# Recognition of the toxin RelE by an antibody Fv

RelE is the toxin of a bacterial toxin–antitoxin addiction module. The site considered here consisted mainly of one face of a helix and the loop that follows it, with nearby strand residues and a pair of lysines at its edge. Nothing was tested at the bench: all structures and all effects on binding were computed.

Target sequence: MAYRIVLKKKAEKELGKIPKGERYKVLAVIAELAREPYLGKKLEGEFAGLYSIRVWPYRMIYTIYKKELLIIIIRIGHRQGVYK

Starting Fv: VH: QVQLQQSDAELVKPGASVKISCKASGYTFTNHLMHWVKQKPEQGLEWIGYIDPYSGSTKYNEKFKGKATLTADKSSSTAYMQLNSLTSEDSAVYFCKMRNFGYWGQGTTLTVSS VL: DIVMTQSQKFMSTSLGNRVSVTCKASQNVQNFLAWFQQKPGQSPKTLIYSAFMRHSGVPDRFTGSGSGTDFTLTINNVQSEDLAEYFCQQKYNPPYTFGGGTKLEIK

The predicted pose of the binder on its target:
């Protein structure tokens, strides 16, 4: 019952820039999202329809395709810059 | 506000069946797995299984296969657990639980007494 | 089945102290570990998921650490409302097993 996880090209690069010692936290939360897609907070306003989840000091922005059992991770970045 | 409201306590005889309900409100019922957990007095917690209310797909602890049957009704946002062939070992408090929001039902006490 | 062991069944402390509740898995569960609080006469409440992620509304004085087989729930600045039993649960492989619990008393 796990969702398939796909990182967009930018998110993939952003993940690679996270120091190796901290990357495991982000990967652990991604693994949790595959099992529980709605763990993140639903965004409103300009980013309506997207979801955000924190893994301090980082934040992930993603979408959920329920029918396809698919999650696309759009961004992984430091909190202030991730909405840019 | 998220709430999981379970059905009232049950007193039943050995060999009977019972169906415990868990009515969800304050969130999209089909977005989250519904887990069921058994707690016996002075003992730990046991995971029974889950149901995906969107698809109806289930997963069971092998100990509870044949004992428990999990269902969900999307139209009423209600999950159900049926327990069959009850014995005194089934006497416990049963919880429904939504994983992502830390919300547990209030519990349903089942007493199986001859 | 993966056995979850909480070696301390009872702990006693004073207000303002720091206390650590430990949980050991019989095999590697990565970070798929949750912590719950159950106050007397109440249903459980989720504190931590993914070993270190605090659930919404949980005070910062609760922190989770560890990975693999050894996990710790740390309660800083213990408050009177922290009188409860604390359980870990692995969510790595079914059946999703719980630790036996640790009862925390406040003097």
């Amino acid at each position: 019952m796990a969702y398939r996880i796909v990182l967009k090209k930018k998110a993939e690069k952003e993940l690679g820039k996270i120091p190796k010692g901290e990357r495991y936290k982000v990967l652990a939360v991604i693994a949790e999202l595959a099992r529980e897609p709605y763990l993140g907070k639903k965004l409103e306003g300009e980013f309506a329809g997207l979801y955000s989840i924190r893994v301090w000091p980082y934040r992930m922005i993603y979408t959920i395709y329920k029918k396809e059992l698919l999650i696309i991770i759009i961004r992984i970045g430091h909190r202030q810059g991730v909405y840019k | 506000q998220v709430q999981l409201q379970q059905s009232d306590a049950e007193l039943v005889k050995p060999g009977a069946s019972v169906k415990i309900s868990c009515k969800a409100s304050g969130y999209t019922f089909t977005n989250h797995l519904m887990h069921w957990v058994k707690q016996k007095p002075e003992q730990g917690l046991e995971w029974i299984g889950y149901i995906d209310p969107y698809s109806g797909s289930t997963k069971y602890n092998e100990k509870f296969k044949g004992k428990a049957t999990l269902t969900a009704d999307k139209s009423s946002s209600t999950a159900y657990m049926q327990l069959n062939s009850l014995t005194s070992e089934d006497s416990a408090v049963y919880f429904c639980k939504m994983r992502n929001f830390g919300y547990w039902g209030q519990g349903t006490t089942l007493t199986v007494s001859s | 089945d993966i056995v979850m062991t909480q070696s301390q069944k009872f702990m006693s402390t004073s207000l303002g102290n720091r206390v650590s509740v430990t949980c050991k898995a019989s095999q590697n569960v990565q970070n798929f570990l949750a912590w719950f609080q159950q106050k007397p006469g109440q249903s459980p409440k989720t504190l931590i998921y993914s070993a270190f992620m605090r659930h919404s509304g949980v005070p910062d004085r609760f922190t989770g650490s560890g990975s693999g087989t050894d996990f710790t729930l740390t309660i800083n600045n213990v408050q009177s409302e922290d009188l409860a039993e604390y359980f870990c649960q692995q969510k790595y492989n079914p059946p999703y097993t719980f630790g036996g619990g640790t009862k925390l008393e406040i003097k």

Residues are numbered sequentially along each chain, rather than by an antibody numbering scheme. Binder residues carry the prefix VH or VL, and those without a prefix belong to RelE.

In the starting model, VL covered the helix from K25 to R35 and reached L39 in the loop beyond. VH met E36 and Y38 in that loop, as well as the outlying K66. Each variant was made from the best design so far, called the working design, and compared with it.

## 1. VL F52→W

With VL F52→W, predicted binding weakened greatly. The original phenylalanine, in CDR-L2, lay against the helix at K25, A28 and V29. Small aliphatic residues and the stem of a lysine offer a nonpolar surface well suited to a phenyl ring. The tryptophan variant could not be placed reliably on the target, so its contacts were unknown, but the larger indole may have fitted that surface poorly.

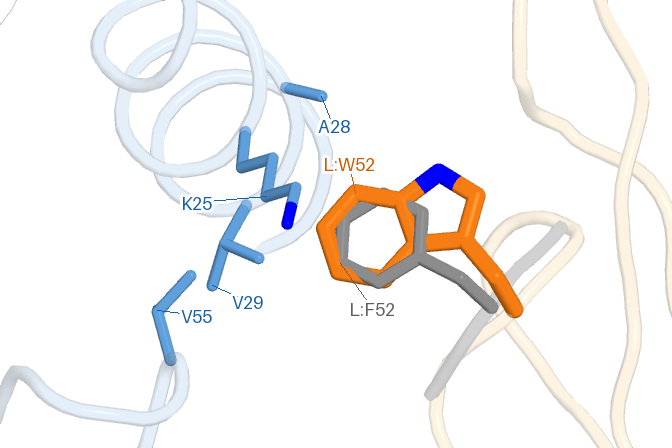
VL F52→W beside K25, A28, V29 and V55, with the old side chain in gray, the new one in orange and target residues in blue. Dashes in these pictures mark polar contacts in a single prediction; the text follows the consensus of the predictions, so the two can differ.

## 2. VL F52→Y

Against the target, the VL F52→Y variant was predicted to perform far worse than the working design. Tyrosine kept the ring that had covered K25, A28 and V29 and added only a hydroxyl, yet no dependable complex emerged. Together with the tryptophan result, this suggested little tolerance for extra length or polarity at this position.

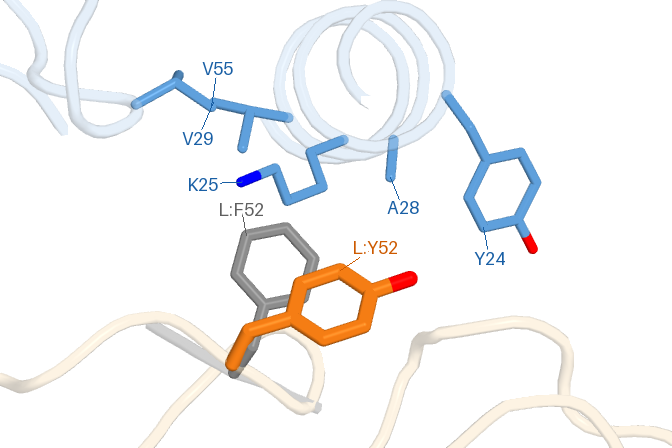
VL F52→Y with Y24, K25, A28, V29 and V55 of the target.

## 3. VL S50→D

The mutation VL S50→D gave a binder expected to be much looser than the working design. This CDR-L2 serine had formed a hydrogen bond with E32. Aspartate cannot normally donate such a bond, and it would bring one carboxylate close to another. Repulsion was therefore a plausible cause, although the variant's position on RelE was too uncertain to confirm it.

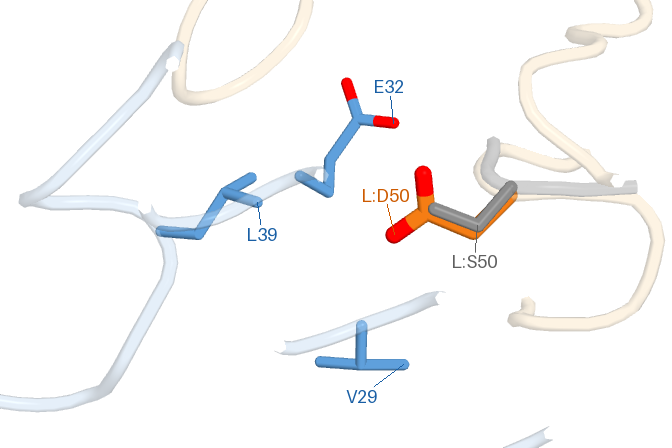
VL S50→D near V29, E32 and L39, with the variant laid onto the earlier design's pose.

## 4. VH T30→Q/N100→V

With VH T30→Q/N100→V, modelled binding weakened. In CDR-H1, the glutamine merely grazed K66, as the threonine had. In CDR-H3, the asparagine's hydrogen bond to E36 gave way to valine resting against E36 and L39. Depriving a carboxylate of its polar partner may have cost more than the nonpolar contact returned, but the two mutations were not separated.

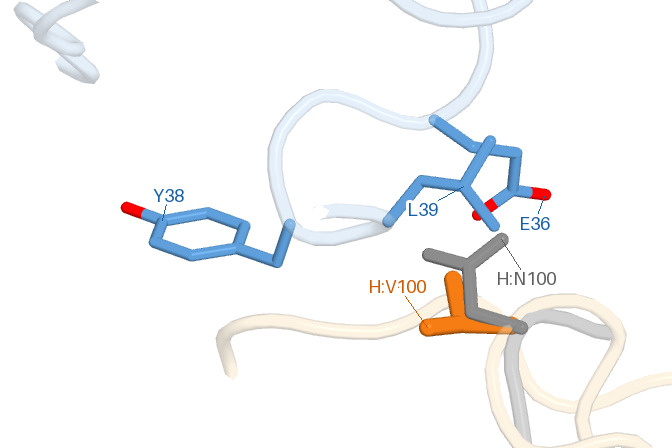
VH N100→V with E36, Y38 and L39 of the target.

## 5. VL F52→D

The VL F52→D variant performed far worse than the working design in the prediction, and its binding mode was unresolved. Aspartate might in principle have paired with K25, but it removed the ring covering A28 and V29 and introduced a charge that is costly to bury. As with tryptophan and tyrosine, the likeliest reading was that this patch preferred a wholly nonpolar group of phenyl size.

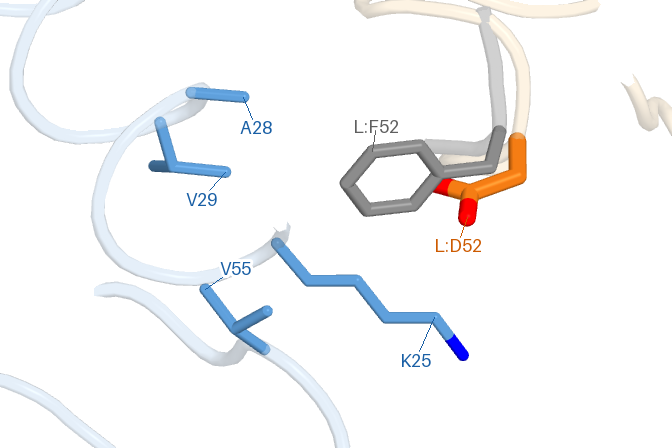
VL F52→D near K25, A28, V29 and V55, with the variant superposed on the earlier design's pose.

## 6. VH Y54→K

The mutation VH Y54→K produced a far looser predicted binder than the working design. The CDR-H2 tyrosine had leaned against K66, an arrangement that suits an aromatic ring and a long cationic side chain. The variant yielded no trustworthy complex. A lysine facing K66, with K67 next door, would presumably have been repelled.

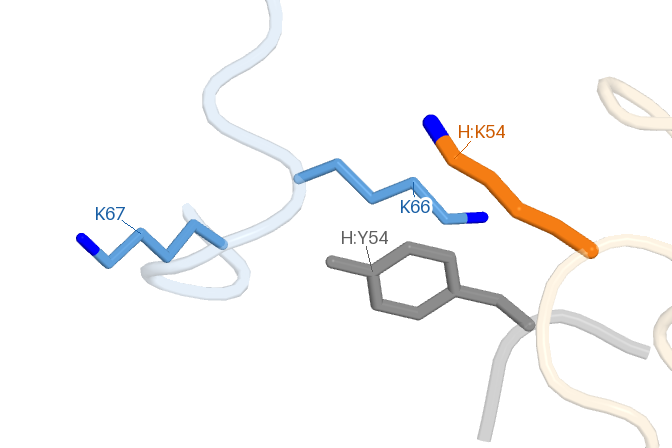
VH Y54→K with the target lysines K66 and K67.

## 7. VL F52→Y/M53→P

With VL F52→Y/M53→P, computed binding weakened sharply. Here a complex could be modelled, and the tyrosine touched Y24, K25 and A28, having lost the phenylalanine's contact with V29. The proline still met V29, as the methionine had, though it may have constrained the CDR-L2 backbone. Since the tyrosine alone had already been very unfavorable, the proline's own effect could not be judged.

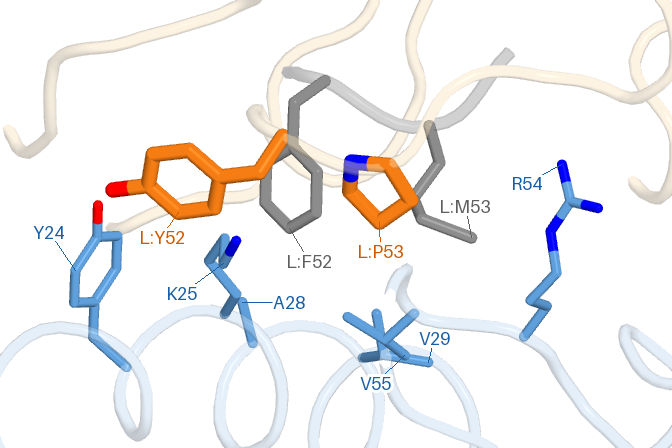
VL F52→Y/M53→P with Y24, K25, A28, V29, R54 and V55 of the target.

## 8. VL F32→G

Against RelE, the VL F32→G variant was expected to perform worse than the working design. This CDR-L1 phenylalanine had spanned A31, E32 and R35, whereas glycine kept only a glancing contact with R35. Charged residues have aliphatic stems that a ring can cover, and losing that cover probably explained the decline.

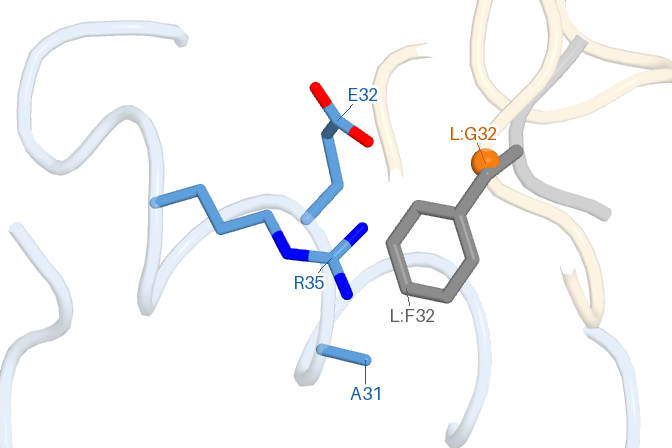
VL F32→G with A31, E32 and R35 of the target.

## 9. VL N31→F

The mutation VL N31→F gave a tighter predicted binder than the working design. The CDR-L1 asparagine had touched A28, whose methyl side chain offers nothing to an amide's hydrogen-bonding groups. Phenylalanine retained that contact and also reached Y24, apparently extending the nonpolar cover along the helix. This variant became the working design.

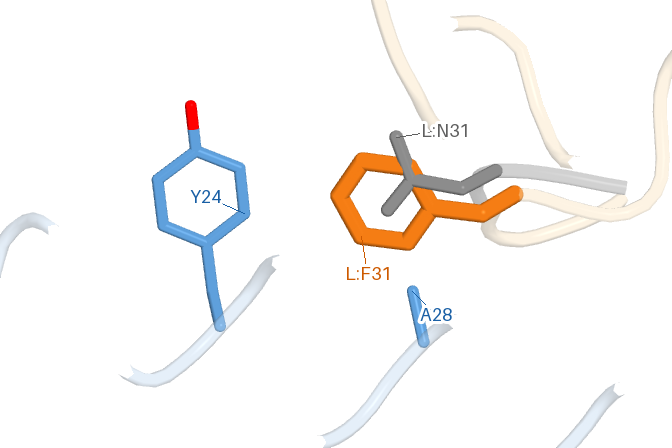
VL N31→F with Y24 and A28 of the target.

## 10. VH R99→W and VL F52→Q

With VH R99→W/VL F52→Q, predicted binding fell steeply, and the Fv had no reliable placement. The CDR-H3 arginine had lain against E36 and L39, so tryptophan removed a flexible, positive side chain from beside an acidic residue. Glutamine replaced the ring over K25, A28 and V29 with a polar group. Given the earlier results at VL position 52, the loss could not be assigned to the arginine's removal.

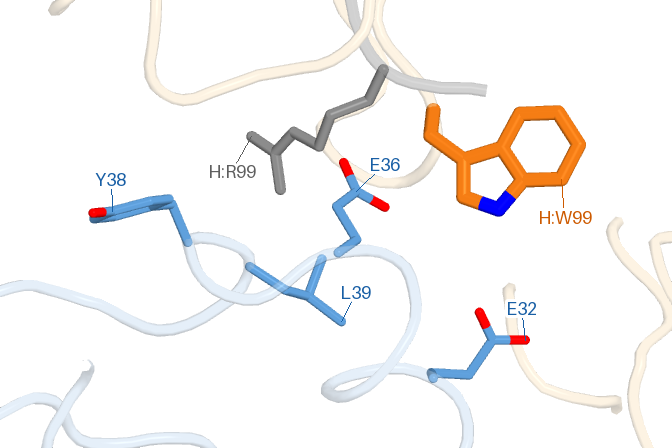
VH R99→W with E32, E36, Y38 and L39 of the target.

## 11. VH D52→S

The VH D52→S variant was predicted to perform better than the working design. The CDR-H2 aspartate had made no lasting contact with RelE, and the serine only brushed M1. The larger changes appeared in CDR-H3: VH R99 came against R35, VH N100 gained a hydrogen bond to E32, and VH F101 gained a backbone hydrogen bond to E36.

The benefit thus seemed indirect. Removing a negative charge may have let CDR-H3 settle more closely against the two glutamates. The serine was carried forward alongside VL F31.

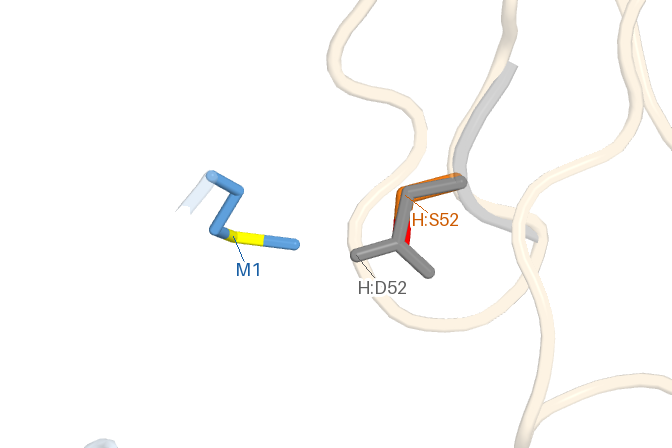
VH D52→S with M1 of the target.

## 12. VH N100→R and VL Y92→E

The combination VH N100→R/VL Y92→E made a much looser modelled binder than the working design. The asparagine had hydrogen-bonded to E32 and E36. The arginine instead bonded to the backbone of Y38, L39 and G40 and lay against L39. VH F101 lost its bond to E36, while VH R99 shifted from R35 to L39.

In CDR-L3, the glutamate kept the backbone hydrogen bond to R35 and added a salt bridge with it. These new polar contacts seemingly failed to repay the disruption around the glutamates, though neither mutation was tested alone.

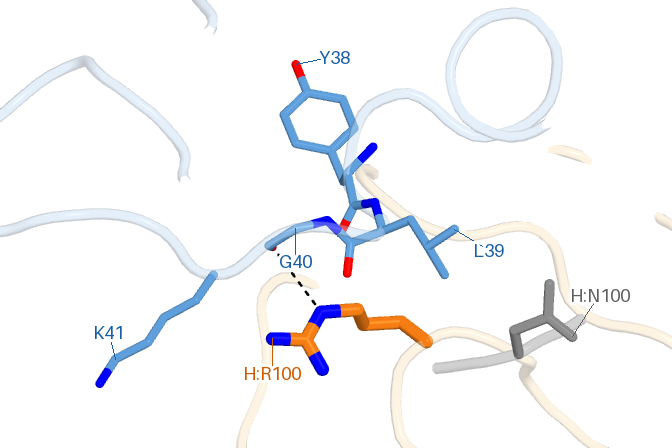
VH N100→R near Y38, L39, G40 and K41, with the old binder laid onto the new pose.

## 13. VL A51→T/H55→V

With VL A51→T/H55→V, predicted binding improved. Neither CDR-L2 position made sustained contact with RelE before or after, and the hydrogen bond from VL S50 to E32 was actually lost. The contacts therefore did not explain the gain. The β-branched side chains may have altered how the loop was supported, but neither could be credited individually. Both entered the working design.

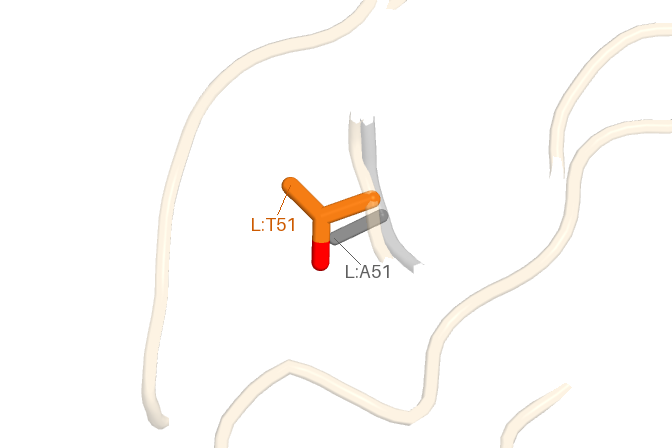
VL A51→T, with no target residue close enough to be drawn.

## 14. VH T30→N

Against the target, the VH T30→N variant was computed to perform worse than the working design. By this stage the CDR-H1 threonine was hydrogen-bonded to K66 through both backbone and side chain. Asparagine made only a marginal contact with that lysine. Like the glutamine tried earlier, it could accept a hydrogen bond in principle, so the difference probably lay in geometry.

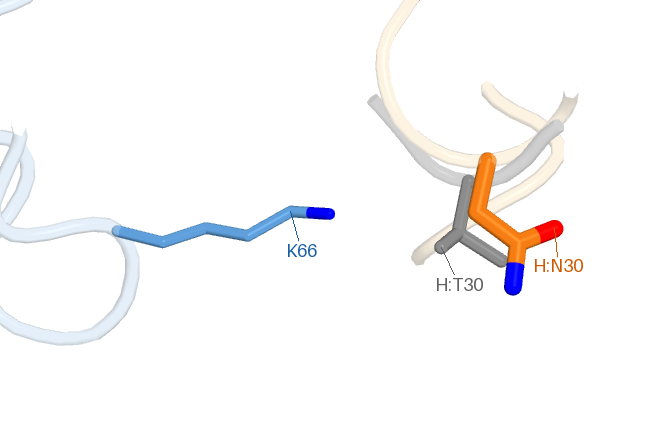
VH T30→N with K66 of the target.

## 15. VH N100→D and VL F52→W

The combination VH N100→D/VL F52→W gave a far looser predicted binder than the working design, with no credible complex to inspect. Aspartate replaced the amide that bonded to E32 and E36 with a charge likely to repel both. Tryptophan replaced the phenyl ring on K25 and A28. Because that mutation had been very unfavorable alone, the aspartate's share remained uncertain.

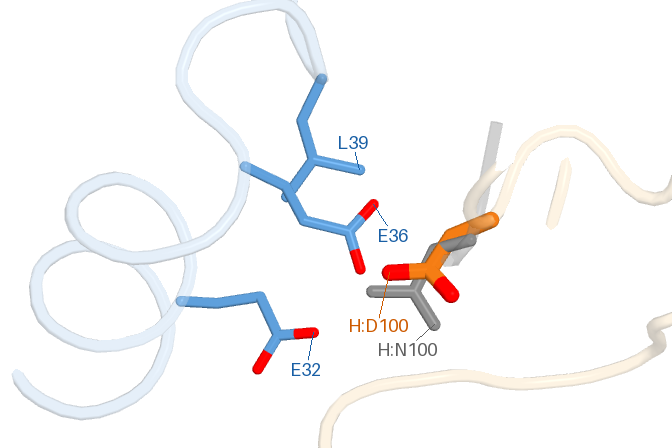
VH N100→D with E32, E36 and L39 of the target.

## 16. VH F101→G and VL F32→L

With VH F101→G/VL F32→L, modelled binding weakened greatly. The CDR-H3 phenylalanine had touched L39 and made a backbone hydrogen bond to E36. Glycine kept neither, perhaps because the side chain had helped position the backbone. In CDR-L1, leucine retained E32 but lost A31 and R35. VH R99 left R35 and formed a salt bridge with E36, which apparently did not offset the combined loss of both rings.

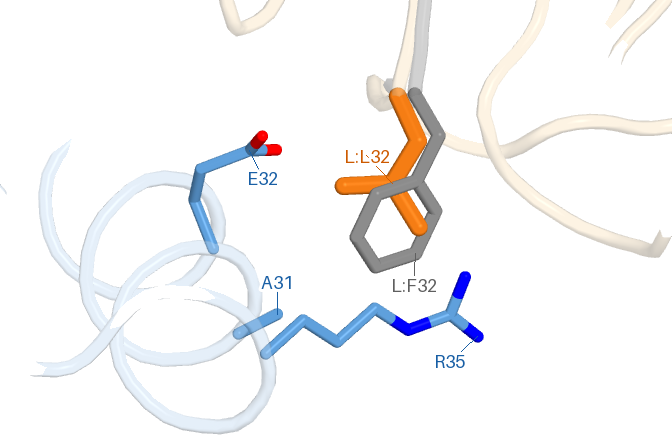
VL F32→L with A31, E32 and R35 of the target.

## 17. VH Y54→Q

The VH Y54→Q variant was predicted to perform on par with the working design. Glutamine still lay against K66, as the tyrosine had, and added a hydrogen bond to it. An aromatic ring thus seemed dispensable here, and the contrast with lysine supported the idea that positive charge had been the difficulty. With no clear gain, the tyrosine was retained.

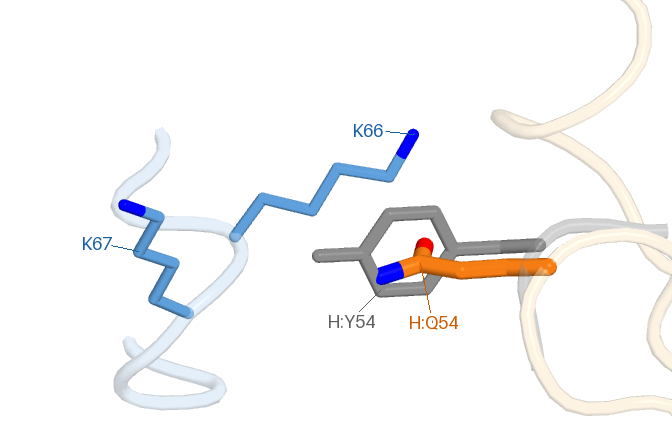
VH Y54→Q with K66 and K67 of the target.

## 18. VH N100→S and VL Y49→V

The combination VH N100→S/VL Y49→V produced a binder expected to be much looser than the working design. The shorter serine kept a hydrogen bond to E36 but lost the one to E32 and the backbone bond to E36. At VL framework position 49, valine still touched L39 but no longer reached E32.

Nearby, VH F101 lost its hold on E36 and L39, and VH R99 exchanged R35 for a salt bridge with E36. VL S50 and VL M53 gained contacts with E32 and L39, respectively. Shortening both side chains probably unsettled the center of the interface, though their separate effects were unknown.

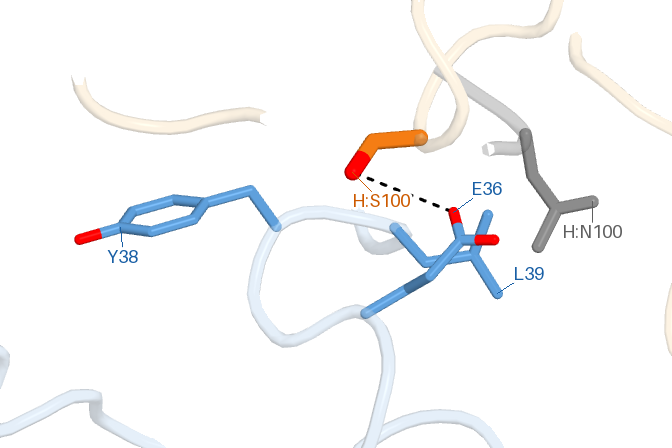
VH N100→S near E36, Y38 and L39, with the old binder superposed on the new pose.

## The final design and the preferences of the site

The best design was variant 13, which carried VH D52→S and VL N31→F/A51→T/H55→V. It was predicted to bind far better than the starting Fv, and its interface was modelled with confidence.

Final Fv: VH: QVQLQQSDAELVKPGASVKISCKASGYTFTNHLMHWVKQKPEQGLEWIGYISPYSGSTKYNEKFKGKATLTADKSSSTAYMQLNSLTSEDSAVYFCKMRNFGYWGQGTTLTVSS VL: DIVMTQSQKFMSTSLGNRVSVTCKASQNVQFFLAWFQQKPGQSPKTLIYSTFMRVSGVPDRFTGSGSGTDFTLTINNVQSEDLAEYFCQQKYNPPYTFGGGTKLEIK

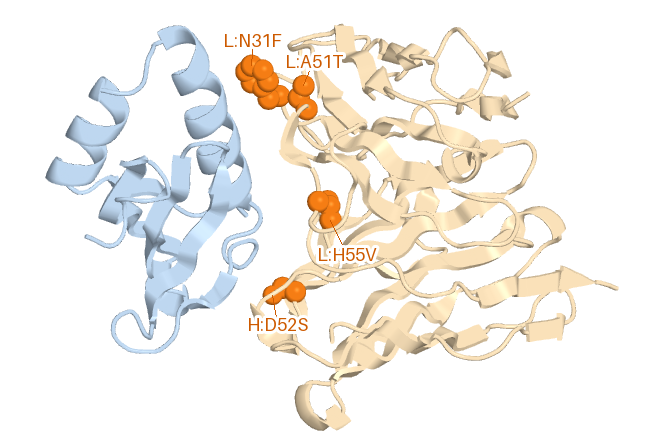
The whole final complex, with the target in pale blue, the binder in pale orange and the side chains that differ from the start as orange spheres.

Along the helix, the predictions favored phenyl rings: VL F31 on Y24 and A28, VL F52 on K25 and A28, and VL F32 across A31, E32 and R35. VL M53 added nonpolar contact with V29 and V55, while VL K91 and VL Y92 held R35 through backbone hydrogen bonds.

At E32 and E36, they favored the amide of VH N100, beside VH R99, which formed a salt bridge with E32 despite lying near the like charge of R35. VH F101 and VL Y49 covered L39, and VH N31 and VH H32 met Y38. The evidence for keeping the CDR-H3 residues and VL Y49 came only from paired mutations. K66 was best served by neutral partners, with threonine at VH 30 and tyrosine or glutamine at VH 54. Outside the main contacts, serine was preferred at VH 52, as was the pairing of VL T51 and VL V55.

The predictions argued against larger or more polar replacements for VL F52, loss of the ring at VL 32, an acid at VL 50 facing E32, and a lysine at VH 54 facing K66. They did not favor a new salt bridge when it came with the loss of established contacts around E32 and E36.